A helical minibinder against a Halieaceae oxidoreductase

The surface covered by this binder was largely hydrophobic: leucine-rich strands, flanked by helices and by a loop carrying glycine and proline. It belonged to a nitroreductase family deazaflavin-dependent oxidoreductase from Halieaceae.

The target sequence: MLNRQTLERDFFRRLNSVVEPAVMRGIGSPSFTPAALIVLESTGFKSGAIRRTPLLSLRLGPYTLISTARGDRSFWVKNLRKQPDVVFYRGGKARPARAFVLSAGKRYRRPKSFPDWLGALCDVLHHYTQRGWCFAILSPRETG

The starting binder, of 78 residues: DKKKVKKLQKEFLKKFKEFHKVRQKIAKGGSTKKKDIEKLLELFLQMVDLFDQLQKIDPNAMLNLLGDYKRIFGNMKD

Predicted starting complex, target first:
Amino acid sequence: MLNRQTLERDFFRRLNSVVEPAVMRGIGSPSFTPAALIVLESTGFKSGAIRRTPLLSLRLGPYTLISTARGDRSFWVKNLRKQPDVVFYRGGKARPARAFVLSAGKRYRRPKSFPDWLGALCDVLHHYTQRGWCFAILSPRETG
Amino acid sequence: DKKKVKKLQKEFLKKFKEFHKVRQKIAKGGSTKKKDIEKLLELFLQMVDLFDQLQKIDPNAMLNLLGDYKRIFGNMKD
Repeated sequence: MLNRQTLERDFFRRLNSVVEPAVMRGIGSPSFTPAALIVLESTGFKSGAIRRTPLLSLRLGPYTLISTARGDRSFWVKNLRKQPDVVFYRGGKARPARAFVLSAGKRYRRPKSFPDWLGALCDVLHHYTQRGWCFAILSPRETG
Repeated sequence: DKKKVKKLQKEFLKKFKEFHKVRQKIAKGGSTKKKDIEKLLELFLQMVDLFDQLQKIDPNAMLNLLGDYKRIFGNMKD
């Protein structure tokens, strides 16, 4: 019997073969809307290989919120915990970012750099992690 | 199947329209009440859940949904 992690990996494999190239070219990921499909580029927590995951996102000023109802079972959540410096694509443009992950199994310590309104949002998101959700706040970073 | 995919797409677009109205209210207000932020988040999470269900059934359905997304919101100037 297939477990949920195996089904999740098969699902993302199918998604990458069809949707990922379109999103990376900017099709269906317009930069002018607050909610957009992005491609998260992260480092695989086991393999170290680059992984690309299409995700629905919410733009919050300079920050980007991503989430999953699959919670801690999601491999992108595990990837971000191990290597939080990532790149994501929105509107066909690569955007360097640093992830702050929220999950049920951890006491969270909000980054001091977050403005008060983002901190208040994180408090709300923390309640949803108790229902099995996971989130990440992607903050822009400089790469030189 | 096609019938289930169309039902999920309709529900996603319905939630997305509600989401956009709340976002516009927040943007126009300049400051946000906690309840409006919570509503925006609830709608976003409902869309994520529908998105996850659609991706599970038919990955090509997301391309169709993205086309509808662009058409609906391509004229918005906020």

Every structure and outcome here reflects how a prediction model saw the interface, and none was measured in a laboratory.

At the start, the binder's first helix laid F12, F16 and F19 across target A35, L56 and L58. Its second helix covered the strands and reached target L125 and Y128, while its third lay along the loop around target P30. Each step was made on, and compared with, the best design so far, called the template.

The swap L66I, in the third helix, scored level with the template. Leucine had rested against target G28 and L37, and isoleucine kept only G28, so the contact with L37 appeared dispensable.

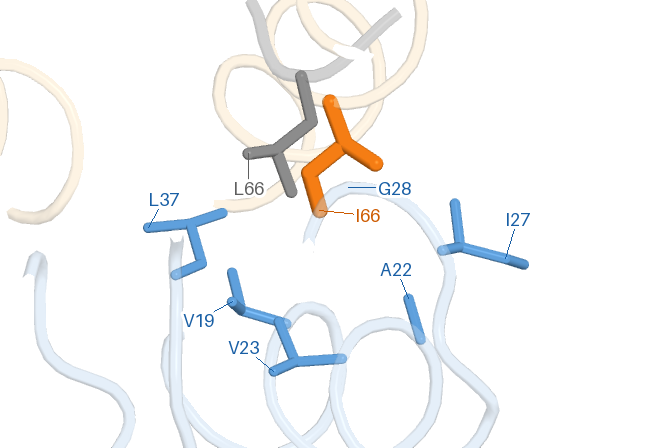
Binder L66I beside target I27, G28 and L37, with the old side chain gray, the new one orange and target residues blue. Dashes in these pictures mark polar contacts in a single prediction; the discussion ignores those that don't recur across predictions.

Together, E38Q in the second helix and F73N in the third left the prediction essentially unchanged. The glutamate had only grazed target V124, and neither the phenylalanine nor the two new amides held a lasting contact.

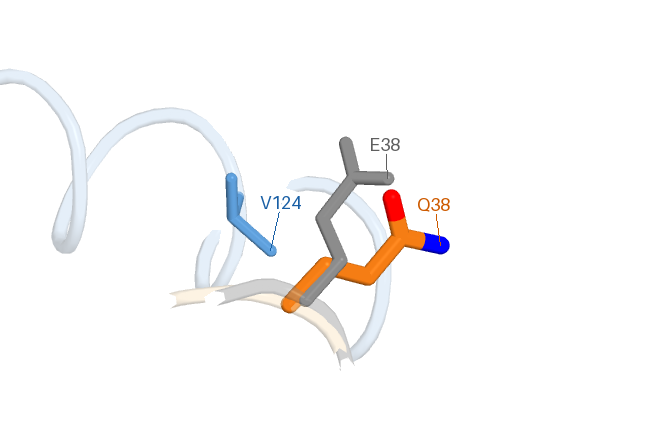
Binder E38Q with target V124.

Pairing I26V in the first helix with E42K in the second had a neutral predicted effect. The binder shifted, valine reached target W117, and lysine gave up the glutamate's faint touch on target Y128. Gains at target P34 and R59 may have been offset by lost packing on target L56.

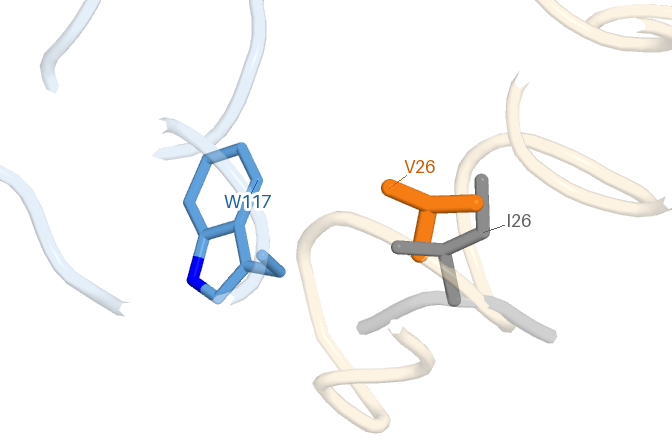
Binder I26V near target W117, with the old binder laid onto the new pose.

L66Q came out even with the template. Glutamine traded leucine's contacts for packing on target I27 and P30 and a hydrogen bond to the I27 backbone. The loop's exposed backbone apparently let this position accept a polar group.

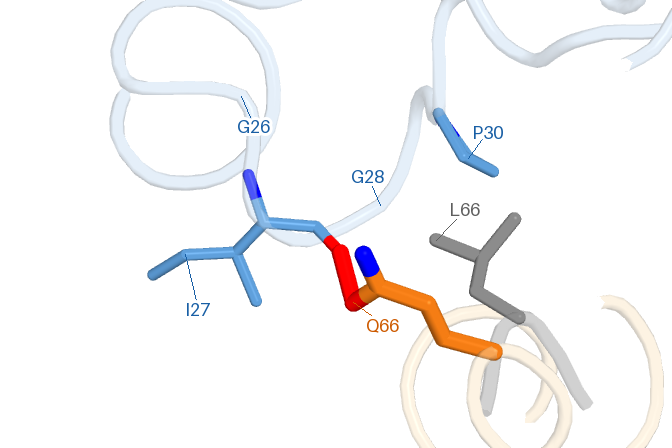
Binder L66Q with target I27, G28 and P30, the old binder superimposed on the new pose.

F51P and Q55I, both in the second helix, scored far below the template. Phenylalanine had covered target L37, L55 and L56, and glutamine had brushed target L15 and P54; afterwards the binder could not be placed reliably. Proline lacks the backbone NH that a helix uses for hydrogen bonding, making it the likelier cause, although the swaps were not separated.

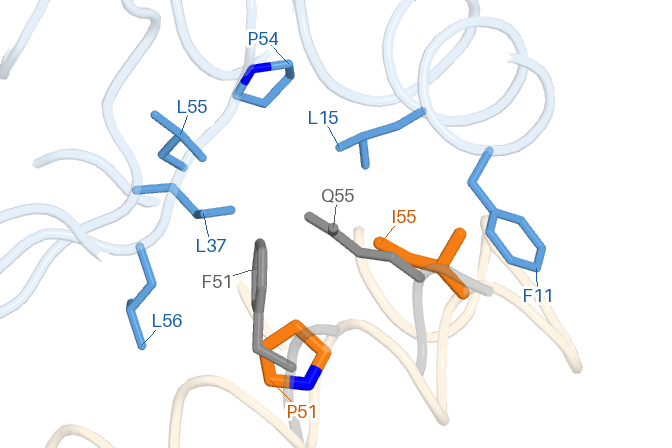
Binder F51P and Q55I among target L15, L37, P54, L55 and L56.

With D49N, also in the second helix, the prediction hardly moved. Aspartate had skimmed target W133, and asparagine skimmed W133 and A69 in a shifted pose. The charge at this peripheral site seemed unimportant, and the starting design remained the template.

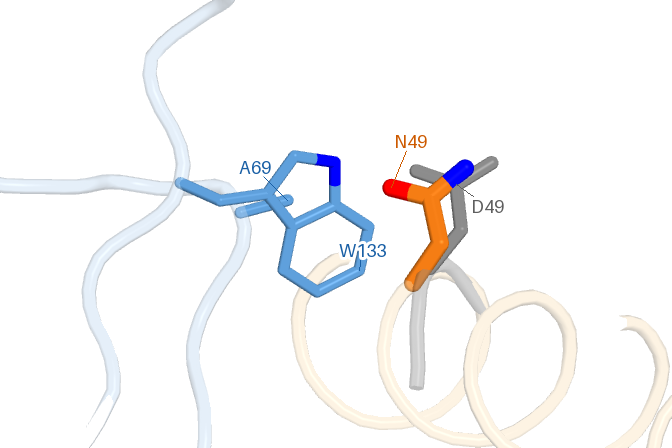
Binder D49N near target A69 and W133, with the old binder overlaid on the new pose.

A27V in the first helix, combined with L66D, came out ahead in the prediction, and both swaps entered the template. Alanine had made no stable contact, whereas valine reached target L60 and W117, and binder T32 also settled against W117. Aspartate replaced leucine's packing with a hydrogen bond to the backbone of target G28. Covering the hydrophobic patch was a plausible source of the gain, but this step could not divide the credit.

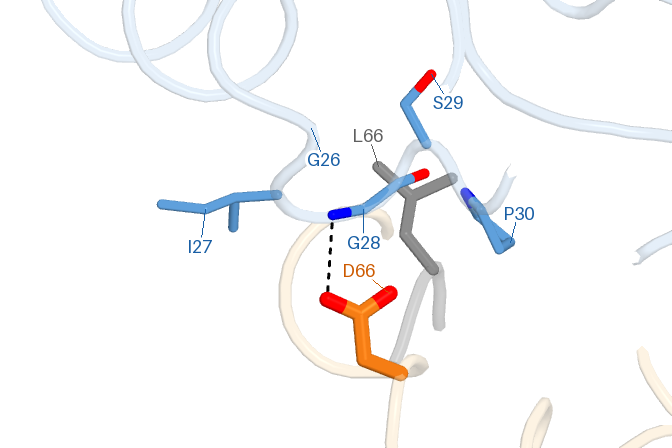
Binder L66D beside target G28, S29 and P30, with the old binder laid onto the new pose.

The predicted effect of L63Y, in the third helix, was negative. Leucine had nestled among target V19, A22 and I27. Tyrosine lay on I27 and G28 instead, while binder F12 and F44 lost target L56. The larger ring probably fitted poorly against the target helix and disturbed packing farther away.

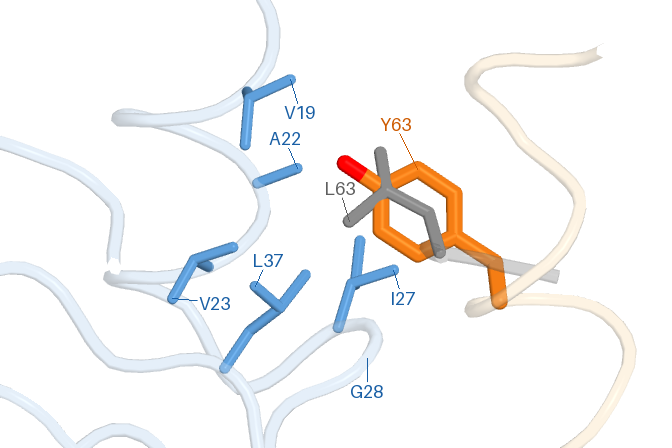
Binder L63Y among target V19, A22, I27 and G28.

L45V, in the middle of the second helix, scored below the template. Leucine had spanned target Y128 and W133, but valine reached only W133. The shorter side chain, which also suits helices less well, seemed unable to bridge these aromatic rings.

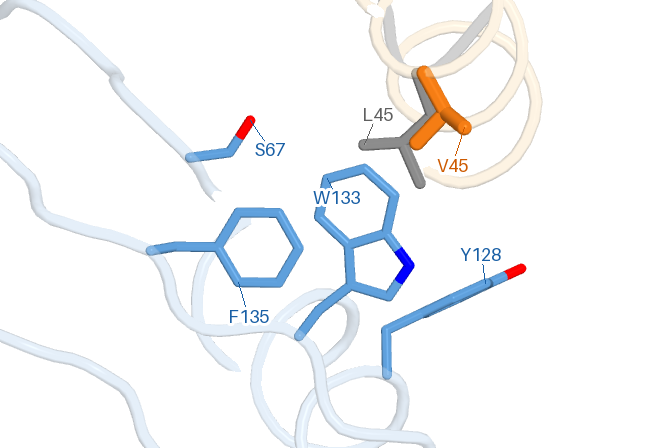
Binder L45V with target Y128, W133 and F135.

F19L, in the first helix, scored far above the template and was carried forward. Phenylalanine had touched target P34 and L58, and leucine kept just L58. Binder L40 now joined it there, while binder L41 exchanged target Y128 for V124. A smaller side chain may have let the second helix seat better, though the contacts hardly explained so large a gain.

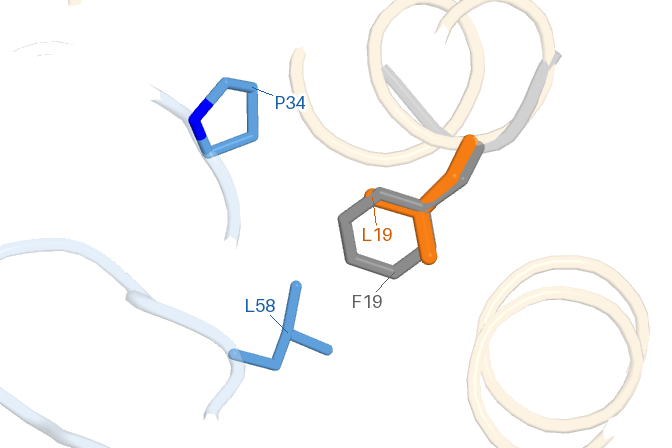
Binder F19L beside target P34 and L58.

D66I made no appreciable difference to the prediction, so aspartate stayed. Isoleucine gave up the hydrogen bond to target G28 and lay against G28, P30, A36 and L37. Nonpolar packing and a backbone hydrogen bond seemed about equally useful here.

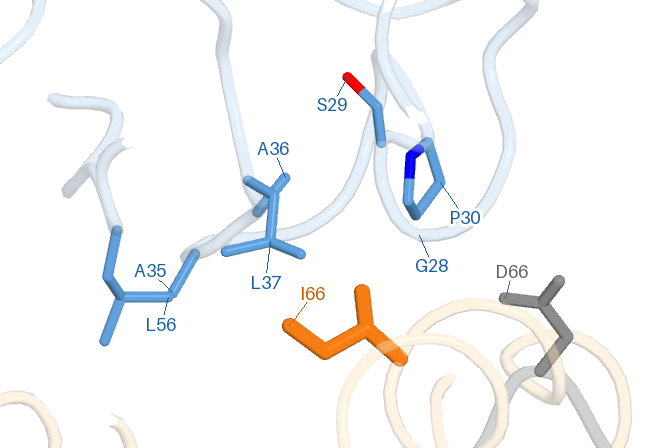
Binder D66I with target G28, P30, A36 and L37, the old binder superimposed on the new pose.

For V27N, the predicted effect was strongly negative. Valine's contacts with target L60 and W117 vanished, and asparagine found no steady partner. The two side chains are similar in size, which suggested that this patch needed a nonpolar group and that valine had contributed to the earlier paired gain.

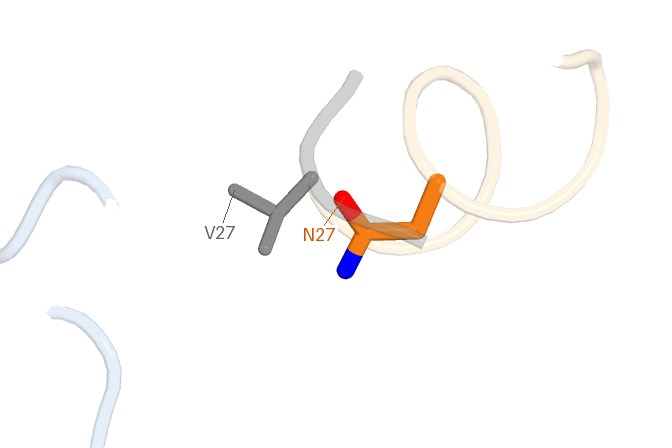
Binder V27N, with the old binder laid onto the new pose and no target residue close enough to draw.

G30A, in the loop after the first helix, together with D66P, came out far behind. Alanine brushed target W117, where glycine had made no contact. Proline lost the hydrogen bond to target G28, and binder Y69, F73 and D78 parted from target P30, P34 and R59, respectively. That pattern suggested a third helix distorted by proline, although losing the flexible glycine could also have mattered.

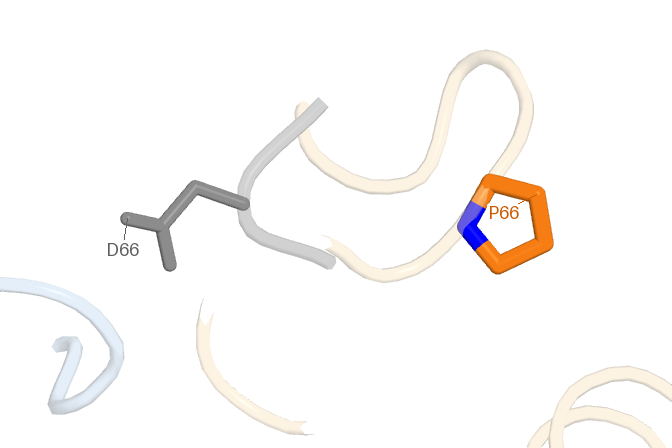
Binder D66P, with the old binder overlaid on the new pose and no target residue near enough to show.

The predicted effect of F51N was positive, and the swap joined the template. Phenylalanine had pressed on target L37 and L56, which asparagine only grazed. Elsewhere, binder P59 gained target V18 and binder L63 lost target V19. These contacts did not readily explain the improvement, but they made the missing ring a less likely reason for the earlier result with F51P.

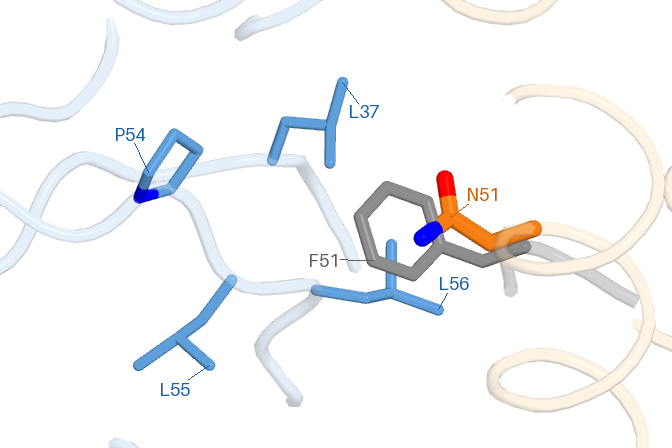
Binder F51N near target L37, P54, L55 and L56.

L41M, in the second helix, scored on a par with the template and was not kept. Both side chains met target L121 and L125, with methionine exchanging V124 for L65 and Y128. This broad nonpolar patch seemed to accommodate either shape.

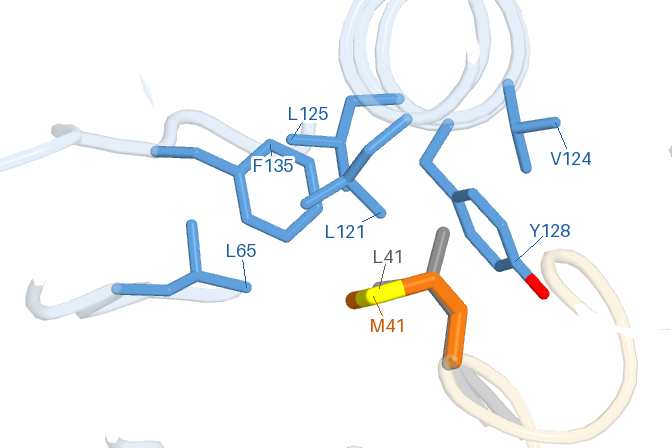
Binder L41M among target L65, L121, V124, L125 and Y128.

In the third helix, Y69I came out neither ahead nor behind. Tyrosine had covered target P30 and T33, and isoleucine held only T33. Binder K70 moved onto target P30 and F32, perhaps making up for the ring.

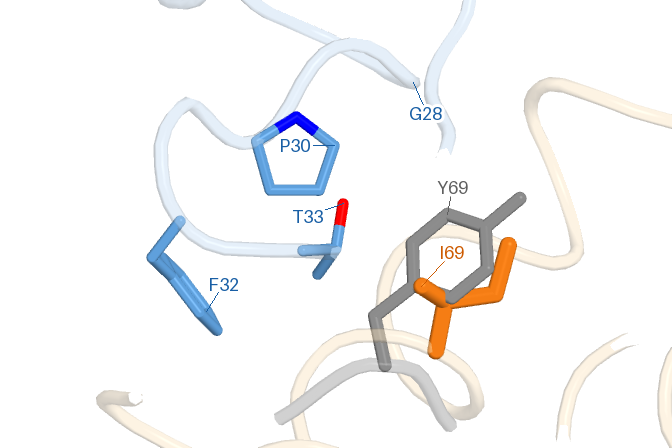
Binder Y69I beside target P30, F32 and T33.

The neighbouring swap K70Q was neutral in the prediction. Lysine and glutamine each made only glancing contact with target F32, so the positive charge appeared to add little.

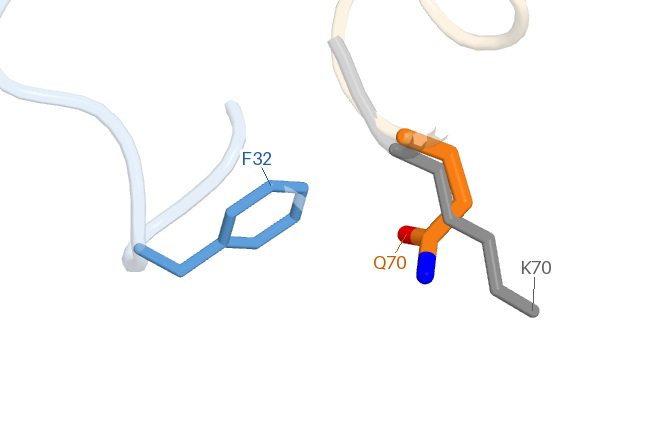
Binder K70Q with target F32.

H20Y, in the first helix, scored much like the template. Histidine and tyrosine both rested on target P34, and the larger ring found no further partner.

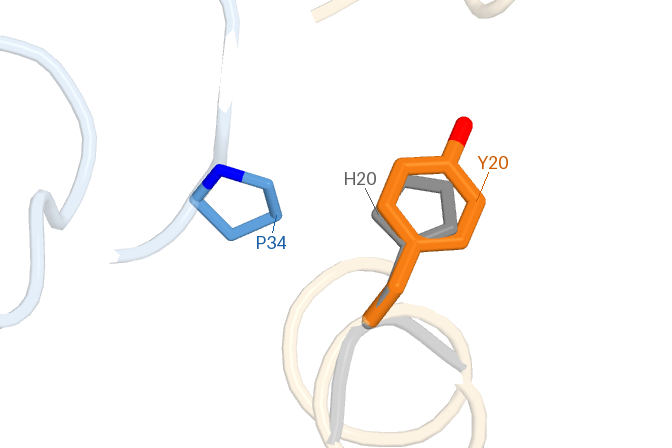
Binder H20Y with target P34.

F44D in the second helix and P59I in the following loop together had little predicted effect, and neither was kept. Phenylalanine had spread over target L56, S57, L58 and L65, whereas aspartate retained only L58. Isoleucine kept proline's contacts with target L15 and V18 and added R14 and V19. A charge among leucines is usually costly, so a loss and a gain may have cancelled, but neither swap was tried alone.

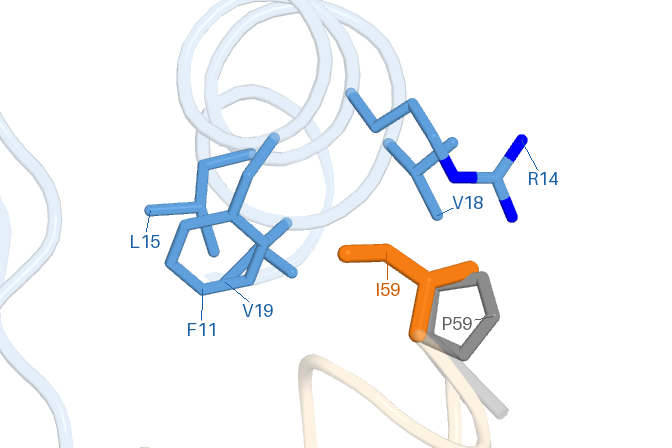
Binder P59I beside target R14, L15, V18 and V19.

The best design overall carried F19L, A27V, F51N and L66D. It scored far above the start, with a confidently predicted interface.

Its sequence: DKKKVKKLQKEFLKKFKELHKVRQKIVKGGSTKKKDIEKLLELFLQMVDLNDQLQKIDPNAMLNLDGDYKRIFGNMKD

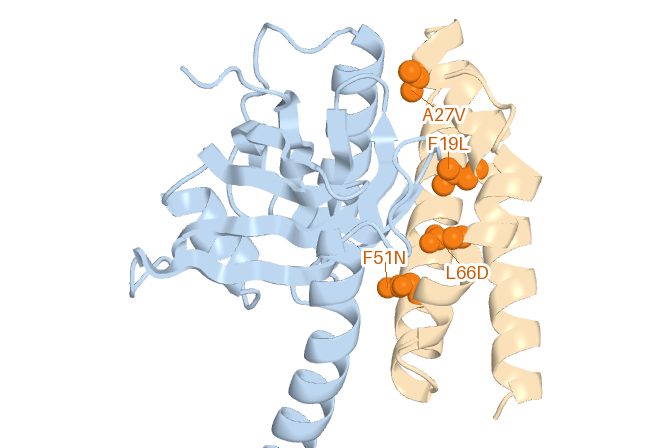
The whole final complex, with the target pale blue, the binder pale orange and side chains that differ from the start as orange spheres.

The predictions favored hydrophobic side chains sized to their sites. On the binder, that meant valine at 27 against target L60 and W117, leucine at 45 across target Y128 and W133, and leucine in preference to an aromatic ring at 19 and 63, facing target L58 and I27, respectively. Binder L41 and F44 extended the nonpolar core, though 41 accepted methionine and the need for a ring at 44 remained unsettled. At 51, asparagine was preferred to phenylalanine despite making less contact.

Along the target loop, binder position 66 tolerated either aliphatic packing or a hydrogen bond to the backbone, and positions 20, 69 and 70 each accepted the alternative tried. The predictions argued against a polar group at 27, a shorter side chain at 45, a bulky ring at 19 or 63 and, on the evidence of paired swaps only, proline within the helices at 51 or 66.